User: The target is a DUF4286 family protein from Bacteroidota.
Target sequence: MIIERNVFQLRFGTAKESIQIWKEILDEAKKSNMHTPEIRLLTDISGRAYTLVMEIHLKSFTDINPKNTLWVSSPRFQELYRKFVPLCESAVREYYKIEQLI
Starting nanobody, numbered sequentially along its chain: QVQLVESGGGVVQTGDSLMLSCTVSGHNFVTLDLGWFRQTPRKQREFVAAITASLFMTIYGNSVKGRFTVSRDNAKNMVYLRMNSLKPEDTAVYFCAVNKGRLIGYERPEQYDYWGQGTQVTVSS

Structure prediction before any mutation:
């Protein structure tokens, strides 16, 4: 079990707009006829302000395939992502293995 | 240490199609974002296309959008660039490149950590 964490540091004052764009992105993913992995959208309660995290829950790296991601090719997703990019100062992707669940 | 080897370049005529390949070794390929750039002798490297790791998001330069398609094969550790409707202005050395998880600025060469040596594509009129 693998977690992909996409950590976005947002420009000051852009949190509300960024969250709205990502809610629309996730709505597009949910409406797809294709299998969609579990996704969590998180914002800071403490720590560095203006932090948006998008986590993707994967069984393994083999779950990363074109059949599961066709919604990303849609014109709507591409429009939303293009609007989002200028709202970020930086972004980093990390992968974590789940070693244990209790 | 990541190594990238491009192949599939050559001389073709205007209107032809060509597919470039890039084999990537020395890292976990499935976690990498991959880009294609091109360069002519008198110009800086021009962004052509990119494909992201987890979502397979594709990004195209304006001059190639609609003609070129980027794809990846995670089982073979390969990234591809299918080039259709080739024009003389597509003549360049084509490079593949690896981005290790910088999620923005895919069109900027400085966001890429490793580069191949390039493959020549020549489109005659």
């Amino acid at each position: 079990m693998i977690i992909e964490r996409n950590v976005f540091q947002l420009r000051f004052g852009t949190a509300k707009e960024s969250i709205q764009i990502w809610k629309e992105i996730l709505d597009e993913a949910k409406k797809s006829n294709m299998h969609t992995p579990e996704i969590r959208l998180l914002t800071d309660i403490s720590g560095r302000a203006y932090t948006l995290v998008m986590e993707i829950h994967l069984k393994s790296f083999t779950d990363i395939n074109p059949k599961n991601t066709l919604w990303v090719s849609s014109p709507r997703f591409q429009e939303l992502y293009r609007k989002f990019v200028p709202l970020c100062e930086s972004a980093v992707r990390e992968y974590y293995k789940i070693e244990q669940l209790i | 240490q990541v190594q990238l080897v491009e192949s599939g370049g050559g001389v073709v005529q205007t209107g032809d199609s060509l597919m470039l390949s890039c084999t990537v070794s020395g890292h976990n390929f499935v976690t990498l974002d991959l880009g294609w750039f091109r360069q002519t002798p008198r110009k800086q490297r021009e962004f052509v296309a990119a494909i992201t790791a987890s979502l397979f998001m594709t990004i195209y330069g304006n001059s190639v959008k609609g003609r070129f398609t980027v794809s990846r094969d995670n089982a073979k550790n390969m990234v591809y660039l299918r080039m259709n409707s080739l024009k003389p202005e597509d003549t360049a050395v084509y490079f593949c490149a690896v981005n290790k998880g910088r999620l923005i600025g895919y069109e900027r060469p400085e966001q890429y950590d490793y580069w191949g040596q390039g493959t020549q594509v020549t489109v005659s009129s």
Every structure and every effect on binding discussed here is the output of computation, not of a laboratory measurement. Take S54 in CDR2 first. What does S54→I do?

Advisor: Computed binding stays about level, so the starting design remains the reference. S54 hydrogen-bonds to the target's E4. I54 loses that bond but packs against E4, L58, F61, I64 and Y95 of the target, while the binder's I104 also reaches the target's A91. Greasy contact probably makes up for the lost polar one, without improving on it.

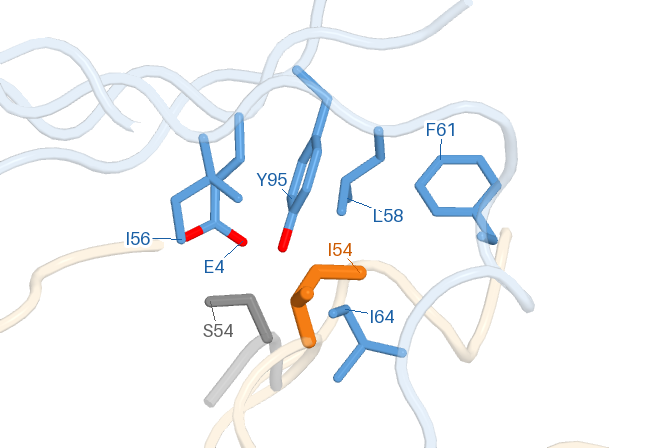
S54→I with the old side chain in gray, the new one in orange and the target's E4, I56, L58, F61, I64 and Y95 in blue. In every panel, a dashed line is a polar contact in that particular model; the text goes by what most predictions agree on, which may be fewer bonds.

User: And a large aromatic at the same place, S54→Y?

Advisor: That brings a predicted loss, and the reference stands. The serine's hydrogen bond to the target's E4 is no longer seen, and the model can't settle on a placement for Y54. The ring may simply be too bulky to sit well here, though without a dependable pose the contacts can't confirm it.

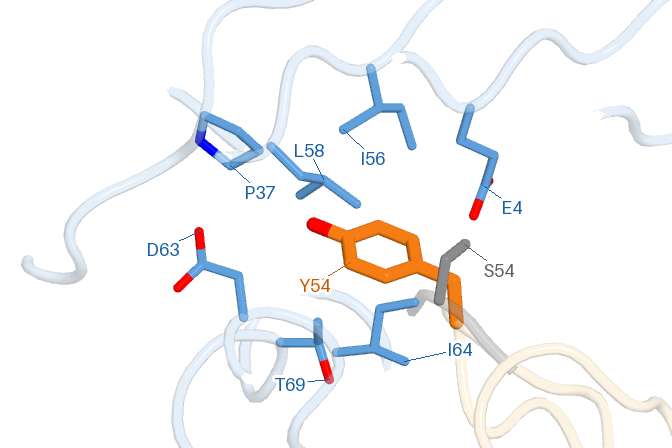
S54→Y beside the target's E4, P37, I56, L58, D63, I64 and T69.

User: Move to CDR1. D33 forms a salt bridge with the target's R93. What if D33→Q removes the charge but keeps a polar group?

Advisor: Computed binding goes down by a wide margin, and the reference doesn't change. Q33 is neutral, so it can't form a salt bridge with R93, and its position is uncertain in the model. One plausible reading is that a polar side chain is left here without a settled partner.

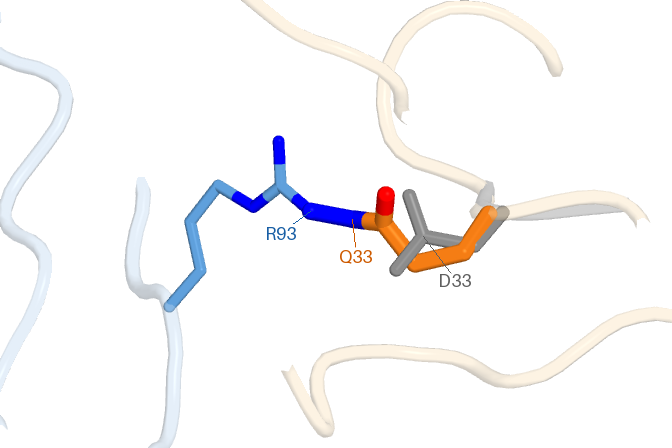
D33→Q beside the target's R93.

User: T31, also in CDR1, packs on the target's F61 and Y95, and its backbone hydrogen-bonds to R93. How does T31→D fare?

Advisor: It takes a large predicted loss, so T31 stays in the reference. None of the threonine's contacts can be traced with confidence once aspartate replaces it. The likely problem is a charged group set beside two aromatic residues, where threonine offers a methyl group. Having the positive R93 nearby evidently doesn't rescue it in the model.

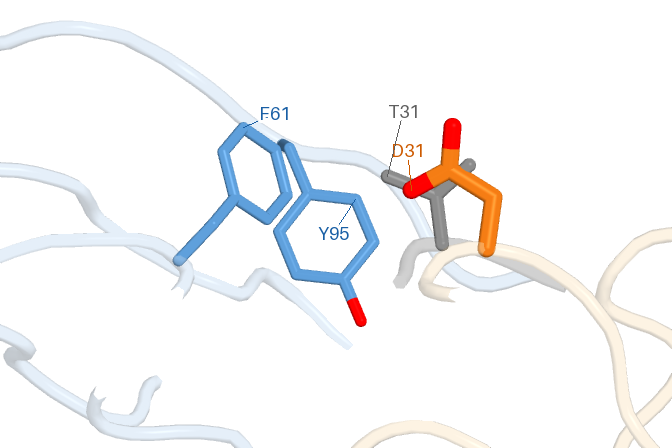
T31→D beside the target's F61 and Y95.

User: In CDR3, L103 packs on the target's N6, F8, A91, V92 and R93, with backbone hydrogen bonds to Y81 and A91. What follows from a slight trim, L103→V?

Advisor: No real change in computed binding, and the reference keeps its leucine. V103 still packs on F8, A91 and R93 and keeps the backbone bond to Y81, but the one to A91 is gone, as is contact with N6 and V92. Nearby, I104 gains A91 while F56 loses the target's N65. The full reach of leucine is apparently not essential.

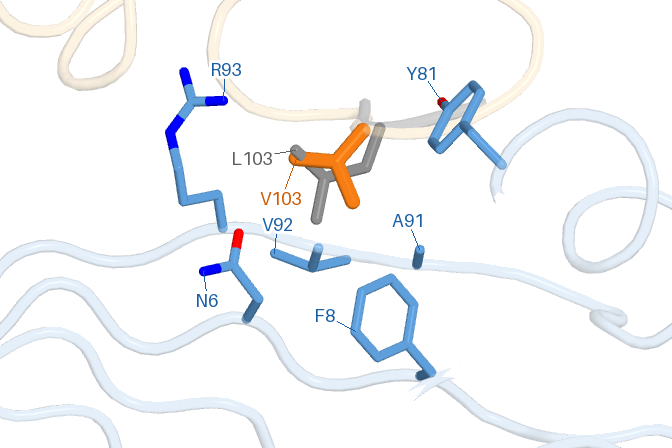
L103→V beside the target's N6, F8, Y81, A91, V92 and R93.

User: Then cut further: L103→A?

Advisor: This variant shows a predicted gain and becomes the new reference. A103 packs only on the target's A91 and R93 and keeps the backbone hydrogen bond with A91, giving up the one to Y81. Elsewhere, I104 now packs on A91, and Y106 hydrogen-bonds to R93. The shorter side chain may relieve a tight fit and let its neighbours settle, since its own contacts are fewer.

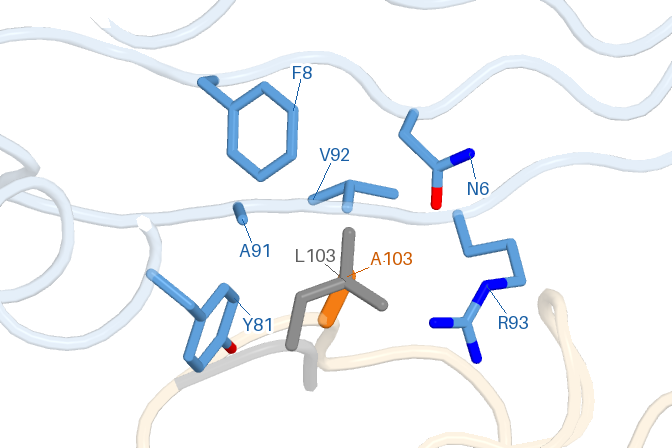
L103→A beside the target's N6, F8, Y81, A91, V92 and R93.

User: With A103 in place, consider L55 in CDR2. It packs on the target's I56, T69, W71 and V72, and its backbone hydrogen-bonds to T69. Does L55→V hold up?

Advisor: Computed binding goes down, so L55 is retained. The backbone bond to T69 survives, but V55 packs only on T69 and V72, having lost I56 and W71. The binder's K65 also comes near the target's R82, two positive charges together. Valine is probably too short to fill this greasy patch.

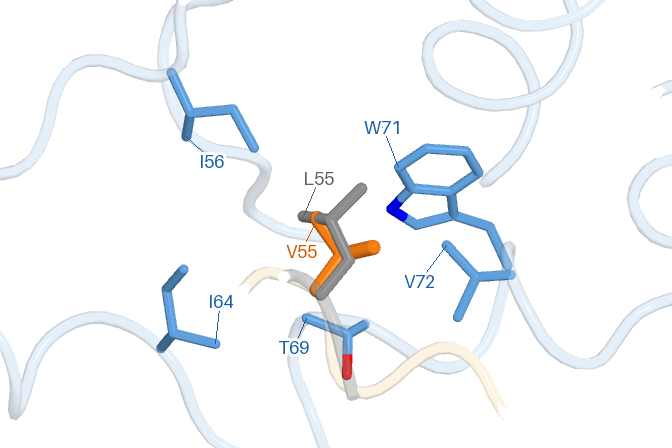
L55→V beside the target's I56, I64, T69, W71 and V72.

User: Back to position 33. What about D33→E, which keeps the charge on a longer side chain?

Advisor: Predicted binding is essentially unchanged, and the reference stays as it was. E33 keeps the salt bridge with the target's R93, and the only contact lost is L55's packing on I56. Keeping the negative charge likely explains why the extra length matters so little.

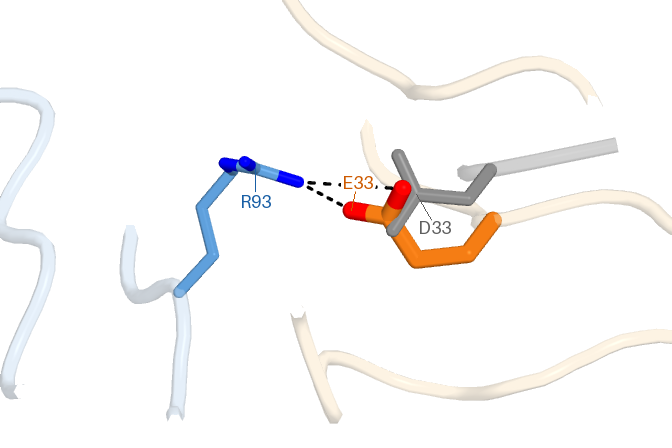
D33→E beside the target's R93.

User: A53 in CDR2 only grazes the target's R93 and Y95. Could A53→E make more of the site?

Advisor: The model gives a large predicted loss, and A53 stays. E53 does gain packing and a hydrogen bond with the target's Y95, but it also lies close to E4, which carries the same negative charge. That repulsion is the likeliest cost, and the new contacts don't cover it.

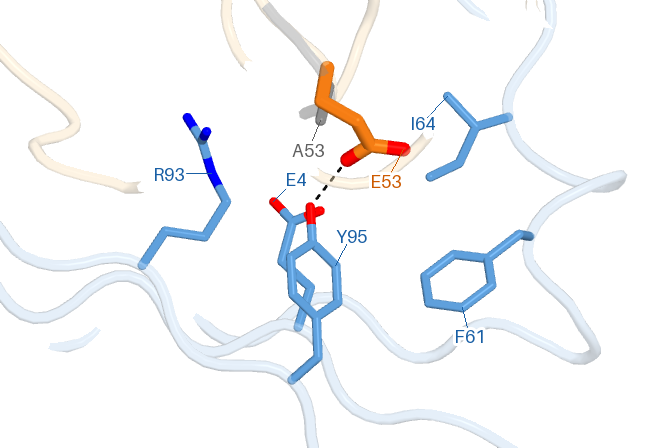
A53→E beside the target's E4, F61, I64, R93 and Y95.

User: Isoleucine and tyrosine have been tried at 54. What does S54→T, which adds just a methyl group, do?

Advisor: It yields a predicted gain, and T54 joins A103 in the reference. Threonine keeps the hydrogen bond to the target's E4, adds one to Y95, and packs on E4 and I56. Its advantage probably lies in being polar and slightly greasy at once while staying small.

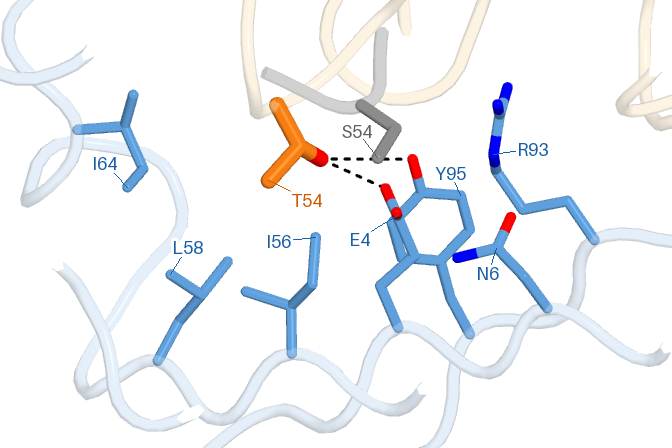
S54→T beside the target's E4, N6, I56, L58, I64, R93 and Y95.

User: D33 still has its salt bridge with R93. What if D33→A strips the side chain back to a methyl group?

Advisor: Computed binding goes up, and the reference now carries A33, T54 and A103. A33 hardly meets the target's R93, yet other binder residues take hold of it: T31 through its backbone, and N99 through both backbone and side chain. In exchange, T54 loses its packing on E4 and its bond to Y95, and Y106 loses its bond to R93. A small, neutral residue may leave R93 freer to pair with these neighbours, so the salt bridge looks dispensable.

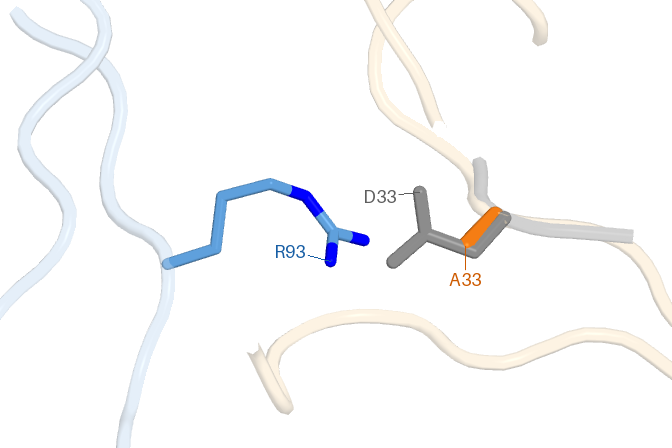
D33→A beside the target's R93.

User: Since alanine now sits at 103, is there room for a big ring there, A103→F?

Advisor: A predicted loss follows, and A103 remains. F103 touches more of the target, packing on N6, F8, W22, M54, Y81 and A91, and gains a backbone hydrogen bond to Y81. But it gives up V92 and R93, and the neighbouring I104 loses F84 and S90. The bulk seems to crowd the site, so a longer contact list doesn't mean better predicted binding.

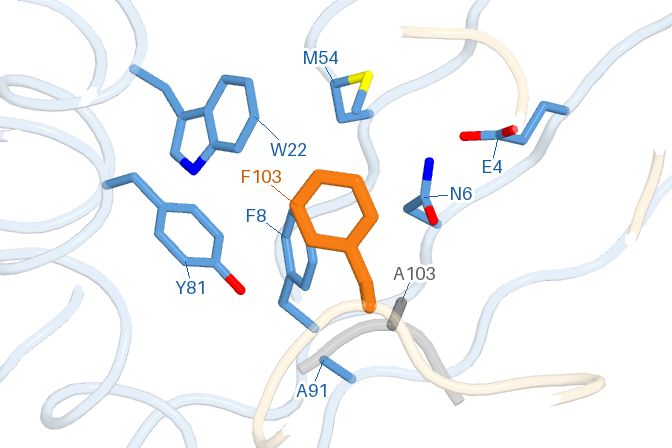
A103→F beside the target's E4, N6, F8, W22, M54, Y81 and A91.

User: Glutamate at 53 brought a charge. Does the neutral A53→Q avoid that trouble?

Advisor: Not entirely: computed binding still goes down, and the reference is kept. Q53 hydrogen-bonds to the target's E4 and packs on E4 and R93, with no clash of charge. Meanwhile L55 loses W71 and A103 loses R93. Perhaps the longer side chain disturbs its neighbours more than its own new contacts repay.

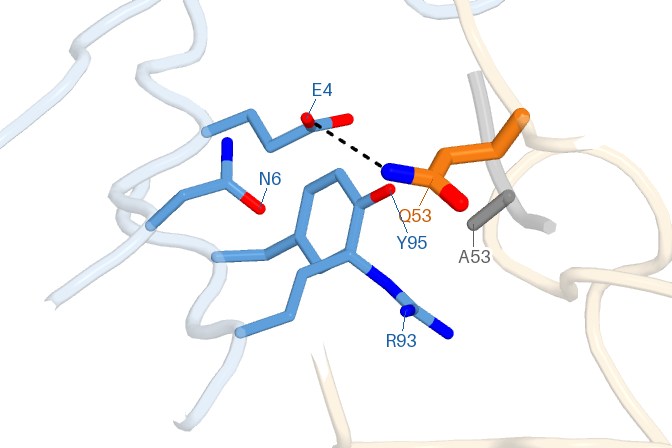
A53→Q beside the target's E4, N6, R93 and Y95.

User: G101 in CDR3 has no side chain, but its backbone hydrogen-bonds with the backbone of the target's R93. What does G101→Q change?

Advisor: Predicted binding barely moves, and G101 stays. The backbone bond to R93 is intact. N99 loses its side-chain bond to R93, while T54 picks up packing on I64. What counts here is probably the backbone, which would explain why a side chain adds nothing.

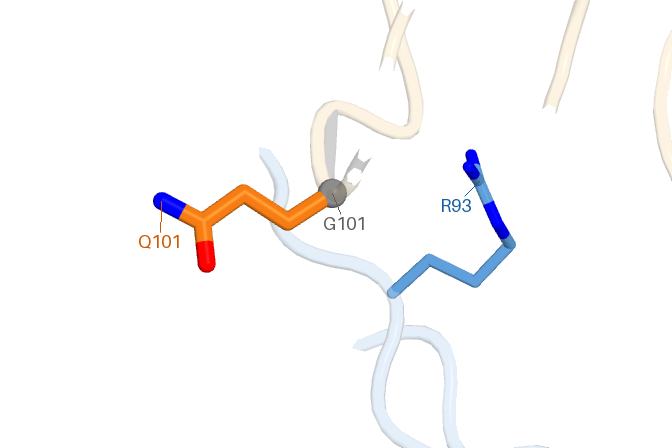
G101→Q beside the target's R93.

User: Y106, further along CDR3, makes only faint contact with the target's Y81 and R93. Is it replaceable, say by Y106→M?

Advisor: The model says no: there is a predicted loss, and Y106 is kept. M106 has no steady contact with the target, and I104 stops packing on Y81. Methionine lacks tyrosine's hydroxyl group, which may matter, although such light contacts explain little on their own.

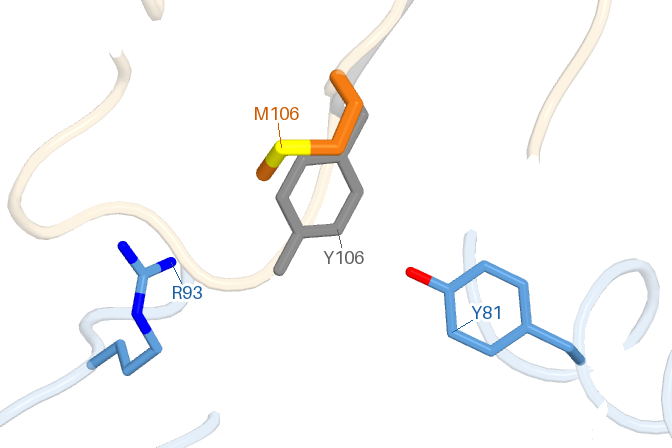
Y106→M beside the target's Y81 and R93.

User: And Y106→H, which keeps an aromatic ring?

Advisor: Computed binding drops sharply, so the reference is again unchanged. H106 grazes Y81 and R93 much as tyrosine does, and T54 even regains its packing on E4 and its bond to Y95. N99 loses its side-chain bond to R93, but that same loss accompanies G101→Q at little cost. The contacts therefore don't explain the size of this drop; a ring alone is evidently not enough.

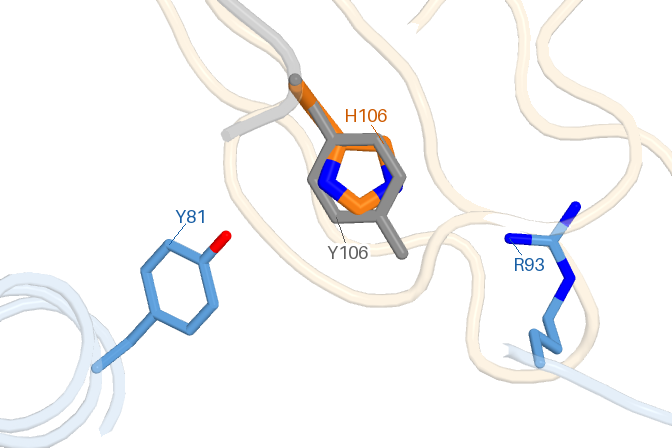
Y106→H beside the target's Y81 and R93.

User: Which design is best overall, and what does it teach about this target?

Advisor: The best is the reference carrying D33→A, S54→T and L103→A, with a large predicted gain over the start.
Final sequence: QVQLVESGGGVVQTGDSLMLSCTVSGHNFVTLALGWFRQTPRKQREFVAAITATLFMTIYGNSVKGRFTVSRDNAKNMVYLRMNSLKPEDTAVYFCAVNKGRAIGYERPEQYDYWGQGTQVTVSS

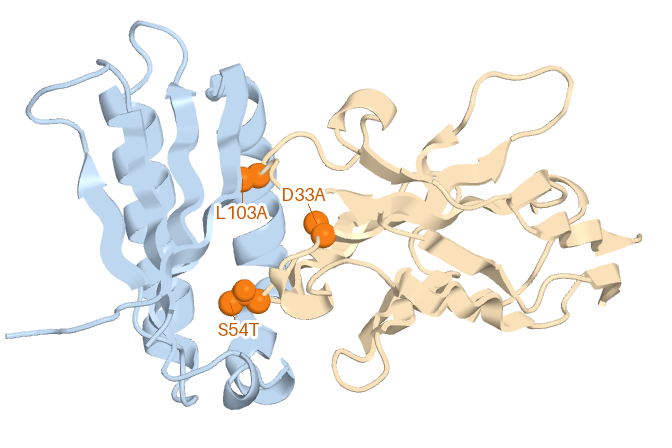
The whole final complex, with the target in pale blue, the binder in pale orange and the side chains that differ from the start as orange spheres.

User: So what should a binder bring to this site?

Advisor: The predictions favor a greasy CDR2 edge, a compact centre and several hold points on the target's R93. L55 should stay leucine, since valine gives up contact with I56 and W71. V30, F56, M57 and I104 also pack on largely greasy surface, but no replacement tests them. Position 54 does best with small, polar threonine; isoleucine only matches serine, and tyrosine does worse.

Around R93, backbone hydrogen bonds from T31, N99, K100, G101 and R102 do much of the holding. Position 33 accepts an acid that pairs with R93, but alanine does better, while neutral, polar glutamine does badly. Keep T31 rather than aspartate. Position 101 tolerates a side chain without gaining from it.

Keep positions 53 and 103 small. At 53, glutamine costs predicted binding and glutamate, near the target's E4, costs more. At 103, alanine beats leucine, and phenylalanine is worse despite its added contacts. Y106 is best left alone, for reasons the contacts don't reveal.